# Varying a minibinder against a GST N-terminal domain-containing protein

The target is a GST N-terminal domain-containing protein from Pseudomonadota, possibly one domain of it.

Target sequence: MFKLFTYWRSSTAYRVRIAMNLKGLAYEPVYVSIPKLEHKAPSYLAVNPQGLVPALVEDGKLVAQSLAILEYLEERTPRPALLPEGRHERAYVRALTQIVGCEIHPLNNVRVLKYLEQRLQVSADAKLAWYRDWMAEGLASF

Starting design: SPRRSFRGFRFVVIVLFGDLYQAAQVFNSKPSIGSRLMNFLIDAEKKDDDDADEDAILAFLSDLADELENDEDREVIKRFADAVKRLFA

Folding the sequences together gives this model.
């Protein structure tokens, strides 16, 4: 029995929803409203100390971080496979994945965009330029 | 060297589509983008044709780019398309 703590606009939670659908894995969605700050509530922090979505709970055991969840699901339910079979091909796919997961998304996460706007008072145009630039640079690395 | 296929690369395709979903929201695409992307990927999995999968992804990205009014936003979507082409080259 899977519970997936999720918010509908979350790109990282969306990754997990895609993977579970492709693997035919049923889950109970538990909605965590980011605009209402439910991800910062003590009741949610007791589930996931990171205070982020997604969080996957199977039989009371937490897996957090969308990339770790994808790896977990791949080991738990190997078919249909998300990764190729050879060790070099698996490393290549993971490296490409990490361009997005480590070089693009952390710079373009909603938390960072809000920080630019609210704390650093970056203009809307400059914020979008930041967003576009990091996206384009990371994607060019493929 | 052997051609790469959607089925061997689902892990990175999923992660790319997560960021595509975010980009579409940031660029104010139509509200149904989340269900469209999900249904597209589920439907692609049902088909057993790797070349059709690449062509279908590129067609989807072209349609998404056409929805956007801003040229700089369209350019980002074209970068996703270029990345997909390199992934399956």
């Amino acid at each position: 029995m899977f519970k997936l703590f999720t918010y509908w606009r979350s790109s990282t939670a969306y990754r997990v929803r895609i993977a579970m659908n492709l693997k035919g894995l049923a889950y109970e969605p538990v909605y965590v409203s980011i605009p209402k700050l439910e991800h910062k509530a003590p009741s949610y922090l007791a589930v996931n100390p990171q205070g982020l979505v997604p969080a996957l709970v199977e039989d009371g055991k937490l897996v957090a971080q969308s990339l770790a969840i994808l790896e977990y699901l791949e080991e738990r339910t190997p078919r249909p496979a998300l990764l190729p079979e050879g060790r070099h091909e698996r490393a290549y796919v993971r490296a490409l994945t990490q361009i997005v997961g480590c070089e693009i998304h952390p710079l373009n996460n909603v938390r960072v965009l809000k920080y630019l706007e609210q704390r650093l008072q970056v203009s809307a145009d400059a914020k979008l330029a930041w967003y576009r630039d990091w996206m384009a640079e990371g994607l060019a690395s493929f | 060297s052997p051609r790469r296929s959607f089925r061997g690369f689902r892990f990175v395709v999923i992660v790319l589509f997560g960021d595509l979903y975010q980009a579409a929201q940031v660029f104010n695409s139509k509200p149904s983008i989340g269900s469209r992307l999900m249904n597209f990927l589920i439907d692609a999995e049902k088909k057993d044709d790797d070349d059709a999968d690449e062509d279908a992804i590129l067609a989807f990205l072209s349609d998404l780019a056409d929805e956007l009014e801003n040229d700089e936003d369209r350019e980002v979507i074209k970068r996703f398309a270029d990345a997909v082409k390199r992934l399956f080259a």

No binding was measured; all structures and outcomes here are computed predictions.

The 89-residue binder meets the target mainly through three helices. Helix 1 runs from target Tyr92 and Leu82 past Arg15 and Val100 to Arg9 and Tyr131. Helix 2 lies along target Tyr14 to Leu22, and helix 4 along target Arg132 to Phe142.

Each trial modifies the working design, the best so far. Changes are always in the binder, and the residues they contact are the target's.

## Trial 1

V12I+F27W+E72Y. Binder Val12 touches target Val93, Leu96 and Phe142, Phe27 meets Tyr131 and Arg132, and Glu72 forms a salt bridge with Arg132. The variant underperforms badly in silico. Ile12 adds Thr97, but both new aromatics turn toward Leu128 and leave Arg132. Losing the charge pair may contribute.

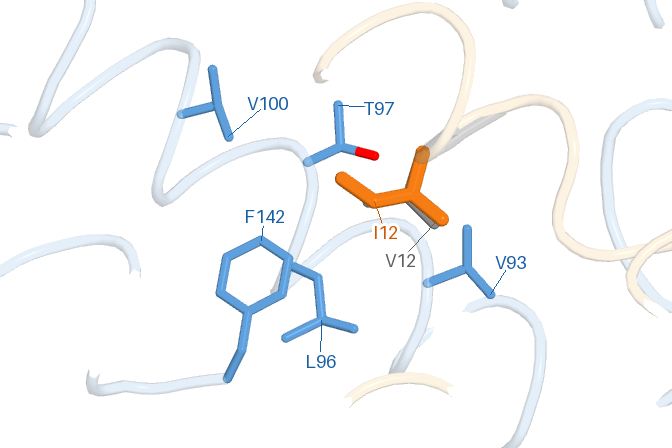
V12I beside target Val93, Leu96, Thr97 and Phe142, with the old side chain gray, the new one orange and the target blue. These views use one predicted model apiece and draw its polar contacts as dashes; some don't hold up in repeat predictions, and the text doesn't count them.

## Trial 2

L16N+D19W+I42S. Binder Leu16 rests on target Phe142, Asp19 pairs with Arg15 beside Val100, and Ile42 meets Asn21. The modelled interaction gets far weaker. The binder has no reliable placement, so new contacts cannot be read. A polar group against Phe142 and a bulky ring at 19 are plausible causes.

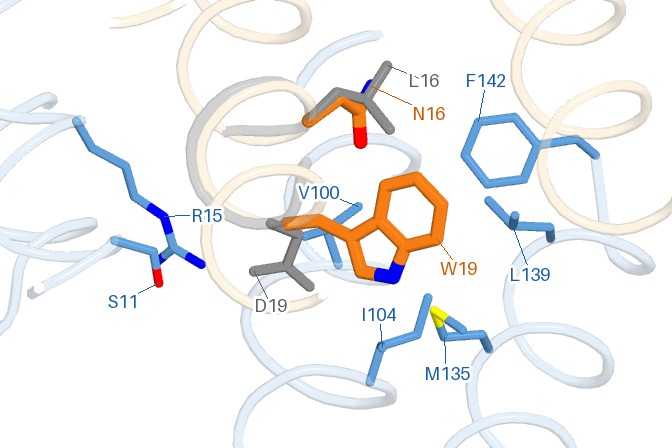
D19W and L16N near target Arg15, Val100 and Phe142.

## Trial 3

Y21V+L41I+N70H. Binder Tyr21 hydrogen-bonds to the target Trp8 backbone and touches Arg9 and Tyr14. Leu41 contacts Ile18, and Asn70 grazes Arg132. The set is predicted to be neutral and is not kept. Val21 retains only Tyr14, Ile41 adds Leu22, and His70 makes no lasting contact. The tyrosine's hydrogen bond appears dispensable here.

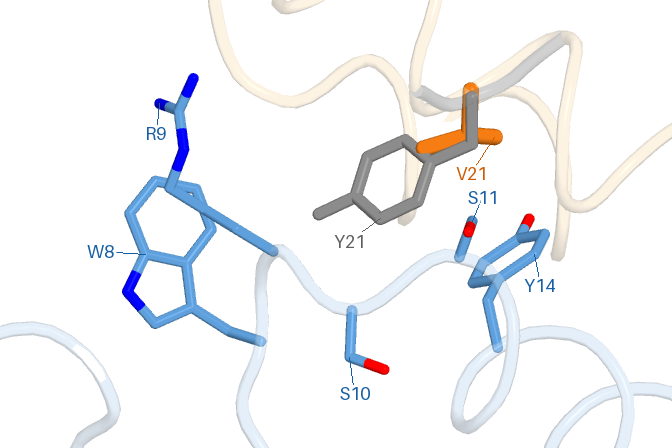
Y21V near target Trp8, Arg9 and Tyr14.

## Trial 4

V15I+Q25S+F80L. Binder Val15 sits among target Arg15, Leu67, Thr97 and Val100. Gln25 hydrogen-bonds to Arg9, and Phe80 covers Met135 and Leu139. This variant is predicted to bind much more weakly. Ile15 keeps the same neighbours, but Ser25 lets go of the target and Leu80 only brushes Leu139. The smaller side chains probably fall short.

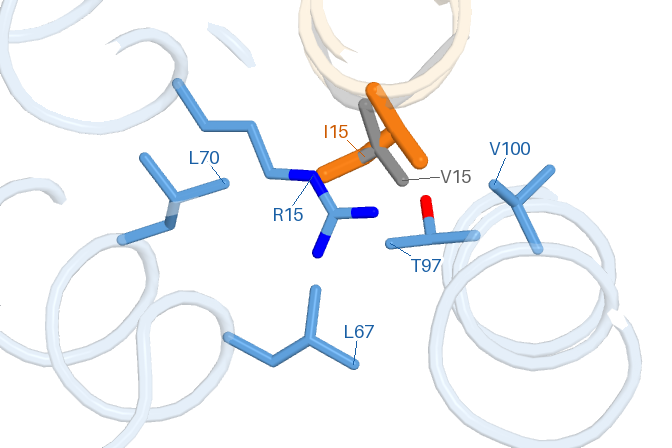
V15I among target Arg15, Leu67, Thr97 and Val100.

## Trial 5

F9Y+F27Q+E45S. Binder Phe9 lies against target Tyr92 and Val93, Phe27 against Tyr131 and Arg132, and Glu45 against Leu22. The combination is predicted to be strongly deleterious. Tyr9 keeps its partners, while Gln27 and Ser45 hardly reach the target. Binder Asp73 also loses its salt bridge to Arg132, so the cost may be spread out.

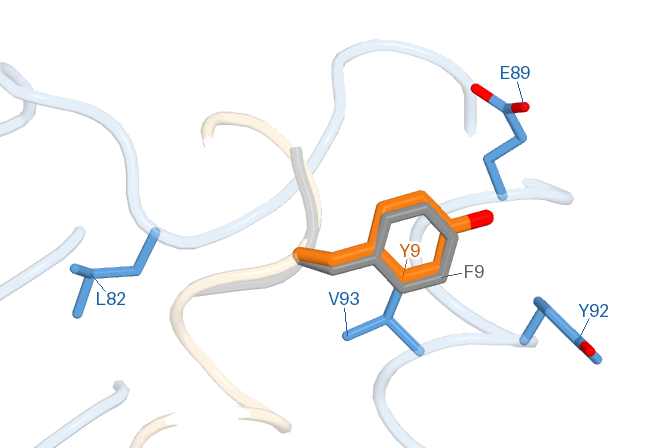
F9Y beside target Tyr92 and Val93.

## Trial 6

G8A+V15M+L37M. Binder Gly8 skims target Leu82 to Pro84 and Val93, Val15 occupies the site between Arg15 and Val100, and Leu37 touches Tyr14. The variant outperforms in silico and becomes the working design. All three positions keep their neighbours, so contacts explain little. Alanine may steady helix 1 and flexible methionines may fit more closely, but no change is isolated.

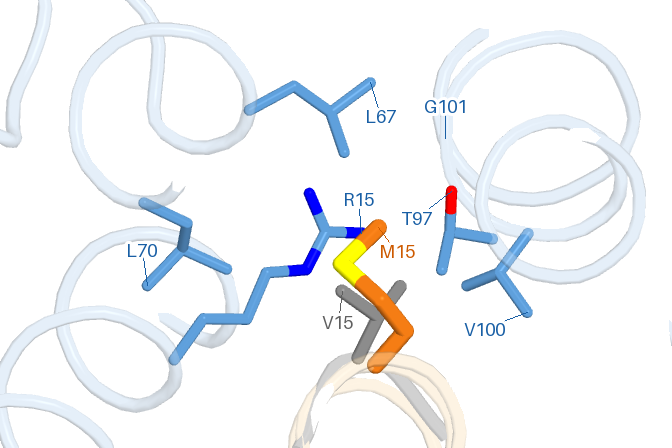
V15M among target Arg15, Leu67, Thr97 and Val100.

## Trial 7

G18S+Y21W+M38Y. Binder Gly18 lightly contacts target Ser11, Tyr14 and Arg15, Tyr21 bonds to the Trp8 backbone, and Met38 spans Tyr14, Arg17, Ile18 and Asn21. The modelled interaction gets weaker. Trp21 loses its hydrogen bond, Tyr38 gains one to Asn21, and Ser18 gains one to Arg15. Binder Asp19 no longer pairs with that arginine, suggesting the serine competes for it.

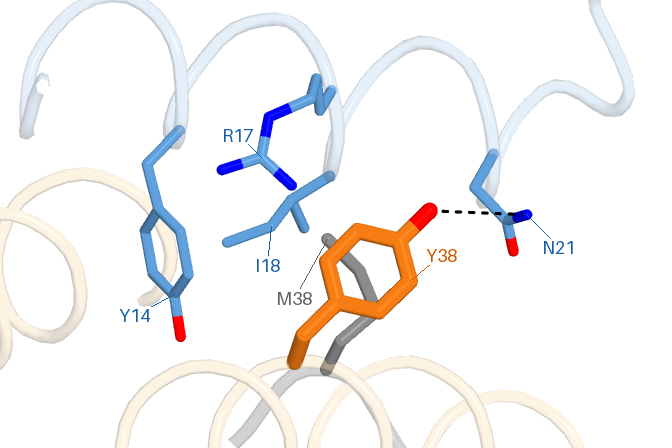
M38Y against target Tyr14, Arg17, Ile18 and Asn21.

## Trial 8

M15V+D19I+Q22D. Binder Met15 reaches target Arg15, Leu67, Thr97 and Val100, Asp19 pairs with Arg15, and Gln22 hydrogen-bonds to Tyr131 and the Asn108 backbone. Predicted binding is about unchanged, and the working design stays. Val15 gives up Leu67, while Asp22 still bonds to Tyr131. Ile19 touches Val100 and Met135, so nonpolar contact may offset the missing salt bridge.

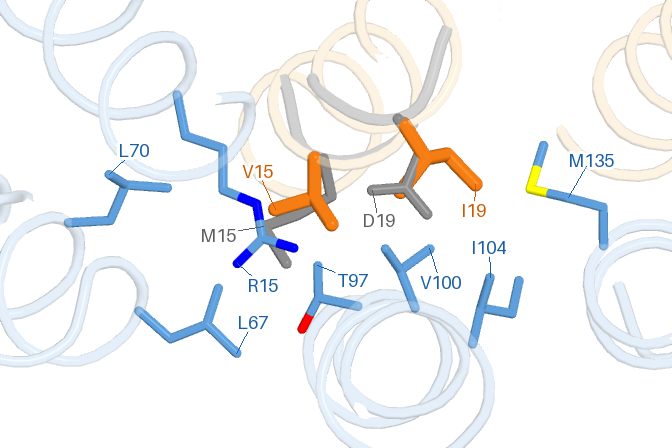
M15V and D19I near target Arg15, Val100 and Met135.

## Trial 9

A23I+Q25Y+F80L. The backbone of binder Ala23 hydrogen-bonds to target Tyr131, Gln25 bonds to the Arg9 backbone, and Phe80 covers Met135 and Leu139. In silico, the variant underperforms by a wide margin. Both hydrogen bonds disappear, Tyr25 moves to Trp8, and Leu80 loses Met135. Extra bulk at 23 may push helix 1 out of position.

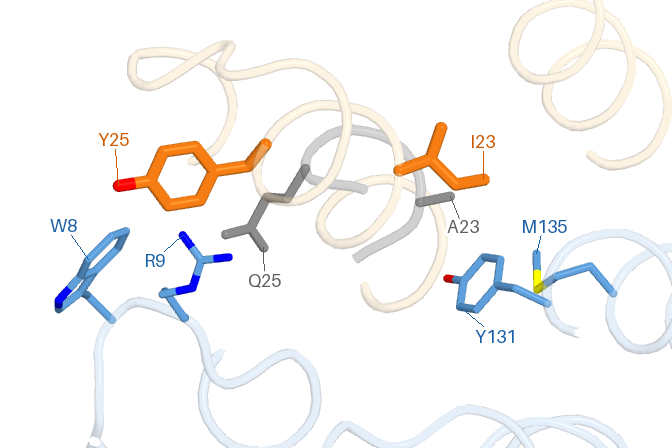
Q25Y and A23I near target Trp8, Arg9 and Tyr131.

## Trial 10

I14V+F27I+F80Y. Binder Ile14 contacts target Arg15, Ile18, Ala19, Leu22 and Leu82, Phe27 touches Tyr131, and Phe80 covers Met135 and Leu139. The predicted effect is neutral, so nothing is carried forward. Val14 keeps only Arg15 and Ile18, and Ile27 disengages, suggesting those lost contacts matter little. Tyr80 preserves both partners, as a similar ring might.

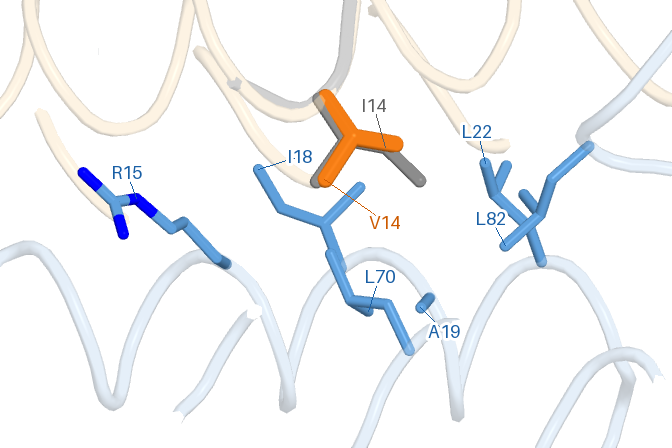
I14V near target Arg15, Ile18, Leu22 and Leu82.

## Trial 11

Q25E+I42L+E45Q. Binder Gln25 bonds to the target Arg9 backbone, Ile42 meets Asn21, and Glu45 meets Leu22. The variant is predicted to bind more weakly. Glu25 swaps its hydrogen bond for a salt bridge with Arg9, Leu42 adds Leu22, and Gln45 bonds to the Leu22 backbone. These apparent gains do not explain the decline.

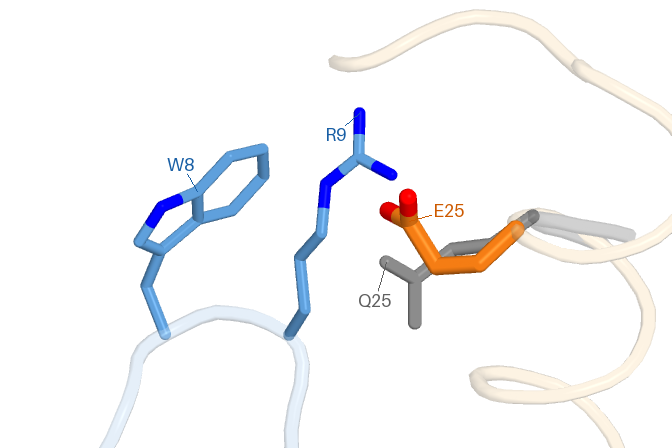
Q25E beside target Trp8 and Arg9.

## Trial 12

D19E+I42A+V76K. Binder Asp19 pairs with target Arg15, Ile42 touches Asn21, and Val76 lies against Arg132 and Met135. The modelled interaction weakens sharply. Glu19 keeps the salt bridge and adds His105, but Ala42 loses contact. Lys76 shifts toward Tyr131, and binder Asp73 stops pairing with Arg132. A positive charge so near that arginine is probably unfavorable.

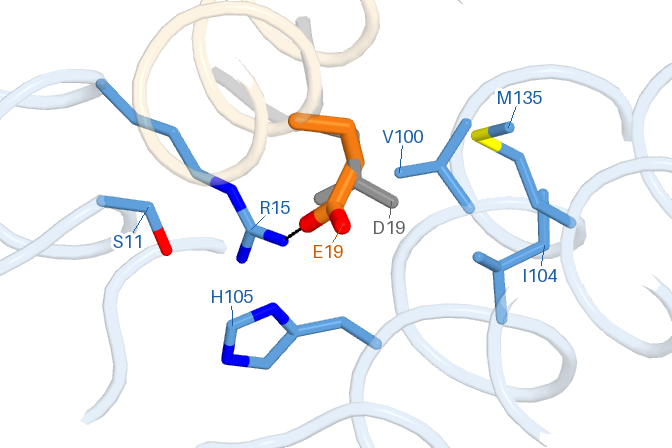
D19E near target Arg15, Val100 and His105.

## Trial 13

L16M+V76F+F80L. Binder Leu16 rests on target Phe142, while Val76 and Phe80 together cover Arg132, Met135 and Leu139. These changes are predicted to be highly deleterious. Met16 holds Phe142, but Phe76 keeps only Met135 and Leu80 scarcely meets Leu139. Moving the ring one turn along helix 4 seems to spoil the fit.

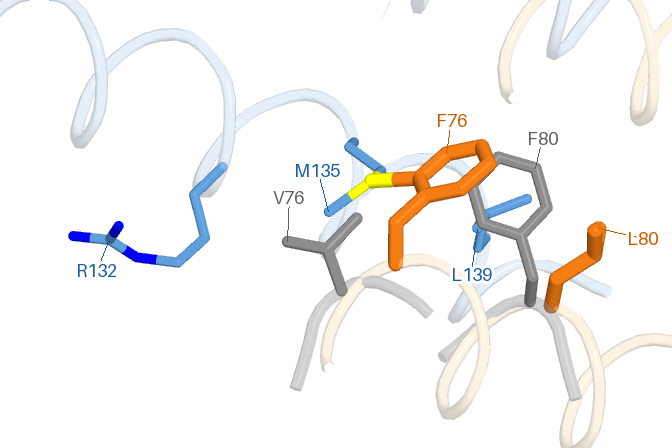
V76F and F80L facing target Arg132, Met135 and Leu139.

## Trial 14

R4Y+I14K+A83V. Binder Arg4 hydrogen-bonds to target Tyr92, Ile14 sits in the patch around Ile18 and Leu82, and Ala83 touches Leu139 and Phe142. Much weaker binding is predicted. Tyr4 trades its hydrogen bond for contact with Pro84 and Glu89, and Val83 keeps its partners. Lys14 retains only Ile18; its charge likely suits neither this nonpolar patch nor nearby Arg15.

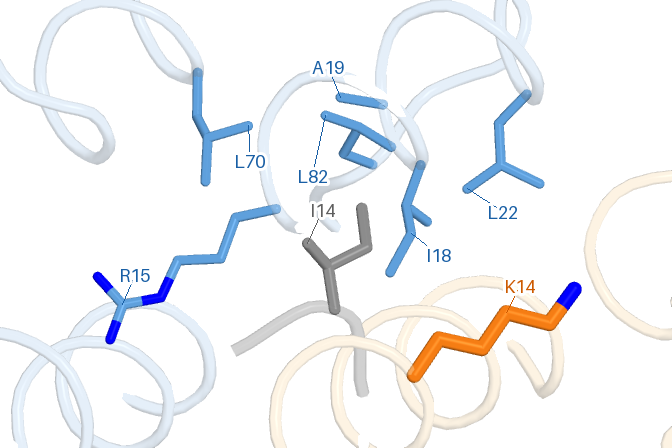
I14K near target Arg15, Ile18 and Leu82.

## Trial 15

F9Y+Q22L+L41A. Binder Phe9 lies on target Tyr92 and Val93, Gln22 bonds to Asn108 and Tyr131, and Leu41 contacts Ile18. The variant substantially underperforms in silico. Tyr9 gains a hydrogen bond to Glu89, Leu22 merely touches Tyr131, and Ala41 nearly loses Ile18. Leucine may be awkward in the polar surroundings of position 22, and alanine may leave a gap.

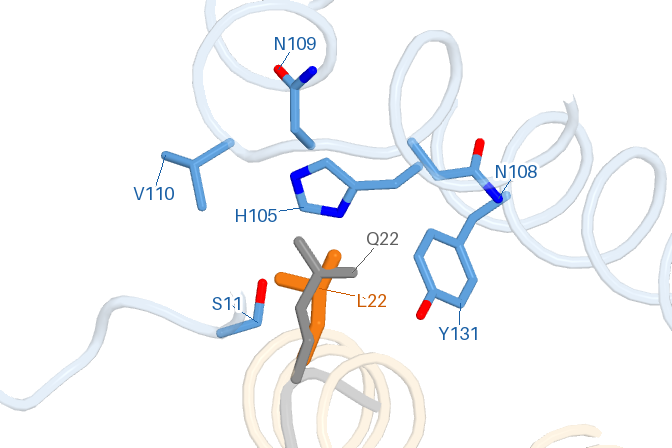
Q22L near target Ser11, Asn108 and Tyr131.

## Trial 16

F9S+M15H+R79I. Binder Phe9 covers target Tyr92 and Val93, Met15 sits between Arg15 and Val100, and Arg79 touches Leu139. The modelled interaction becomes far weaker. Ser9 bonds to the Leu82 backbone but abandons Tyr92, and Ile79 shifts to Arg132, Met135 and Ala136. His15 keeps its neighbours, though a rigid polar ring may fit poorly among them.

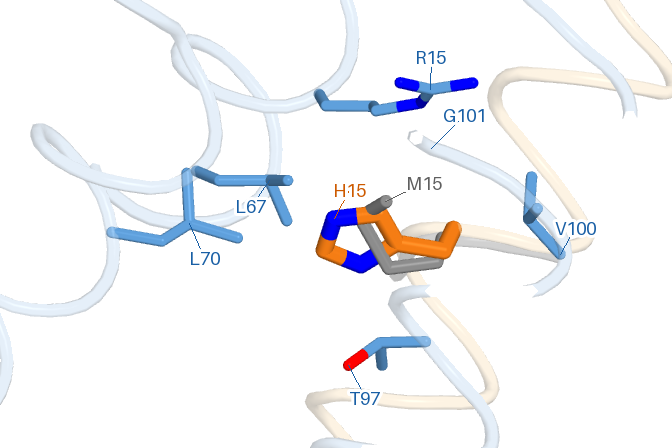
M15H among target Arg15, Leu67, Thr97 and Val100.

## Trial 17

R10W+M37V+E45Y. Binder Arg10 hydrogen-bonds to the target Ala81 backbone, Met37 touches Tyr14, and Glu45 meets Leu22. The set is predicted to be deleterious. Trp10 lies against Leu22 and Leu82, Tyr45 takes over the Ala81 bond, and Val37 just grazes Tyr14. Binder Phe11 loses Leu67 and Thr97, hinting that the added rings displace helix 1.

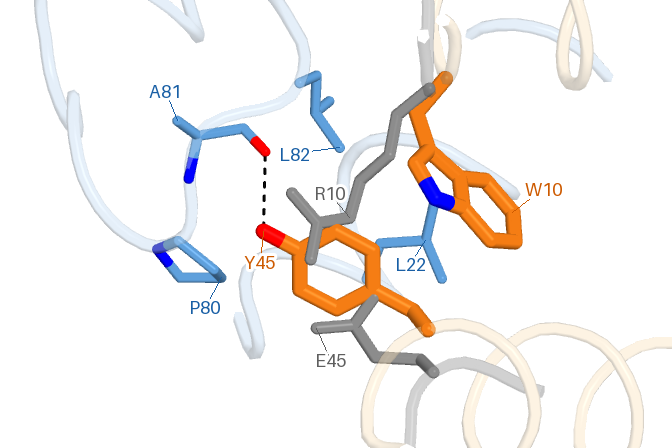
R10W and E45Y near target Leu22, Pro80, Ala81 and Leu82.

## Trial 18

F11L+I14T+Q22G. Binder Phe11 sits among target Leu67, Leu70, Glu71, Leu82, Leu83 and Thr97. Ile14 contacts the Ile18 patch, and Gln22 bonds to Asn108 and Tyr131. The variant is predicted to bind more tightly and becomes the working design. Leu11 exchanges Leu67 and Glu71 for Val93, Thr14 keeps Arg15 and Ile18, and Gly22 makes only faint contact. Smaller side chains may let helix 1 settle better, though credit cannot be divided.

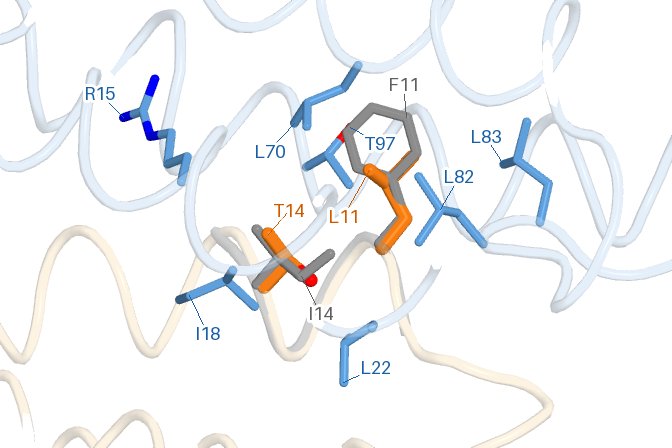
F11L and I14T near target Ile18, Leu70, Leu82 and Thr97.

## Trial 19

G18S+E72A+F80I. Binder Gly18 lies close to target Arg15, Glu72 pairs with Arg132, and Phe80 covers Met135 and Leu139. The variant underperforms in silico. Ile80 keeps both partners, but Ala72 loses contact. Ser18 again bonds to Arg15 as binder Asp19 releases it, so the loss of both salt bridges may contribute.

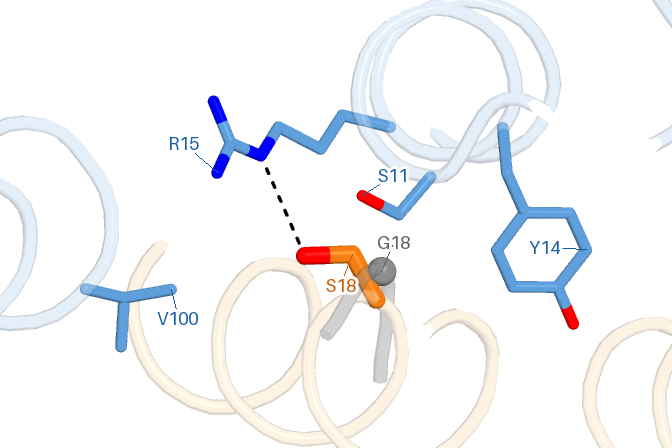
G18S beside target Ser11, Tyr14 and Arg15.

## The best design

The best design comes from trial 18 and carries G8A+F11L+I14T+V15M+Q22G+L37M. It far outperforms the start in silico, and its interface is predicted with confidence.

Final sequence: SPRRSFRAFRLVVTMLFGDLYGAAQVFNSKPSIGSRMMNFLIDAEKKDDDDADEDAILAFLSDLADELENDEDREVIKRFADAVKRLFA

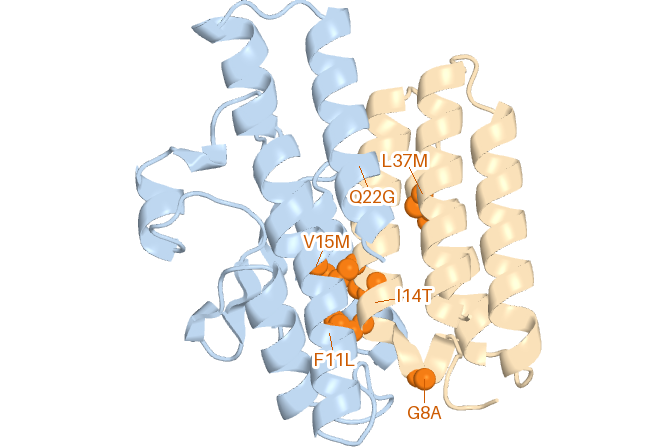
The final complex, with the target pale blue, the binder pale orange and side chains that differ from the start as orange spheres.

## What this target wants

Because changes came in groups, these preferences are inferences.

On helix 1, the predictions favor a nonpolar core. Binder Phe9, Leu11, Val12 and Leu16 cover the target surface from Leu82 and Tyr92 to Phe142, with methionine or valine at 15 against Thr97 and Val100. Small residues suit 14 (threonine or valine), 18 and 22 (glycine), and 23 (alanine). Binder Asp19 pairs with target Arg15, although isoleucine appears tolerated, and Gln25 holds the Arg9 backbone.

On helix 2, they favor methionines at 37 and 38 against target Tyr14, and branched nonpolar residues at 41 and 42 against Ile18 and Asn21. On helix 4, they favor acidic residues at 72 and 73 for target Arg132, valine at 76, and phenylalanine or tyrosine at 80 over Met135 and Leu139.

The predictions argue against lysine at 14 or 76, histidine at 15, serine at 18, tryptophan at 19, and shrinking 42 or 80. Added hydrogen bonds and salt bridges do not by themselves bring better predicted binding; a good fit along helix 1 seems to matter more.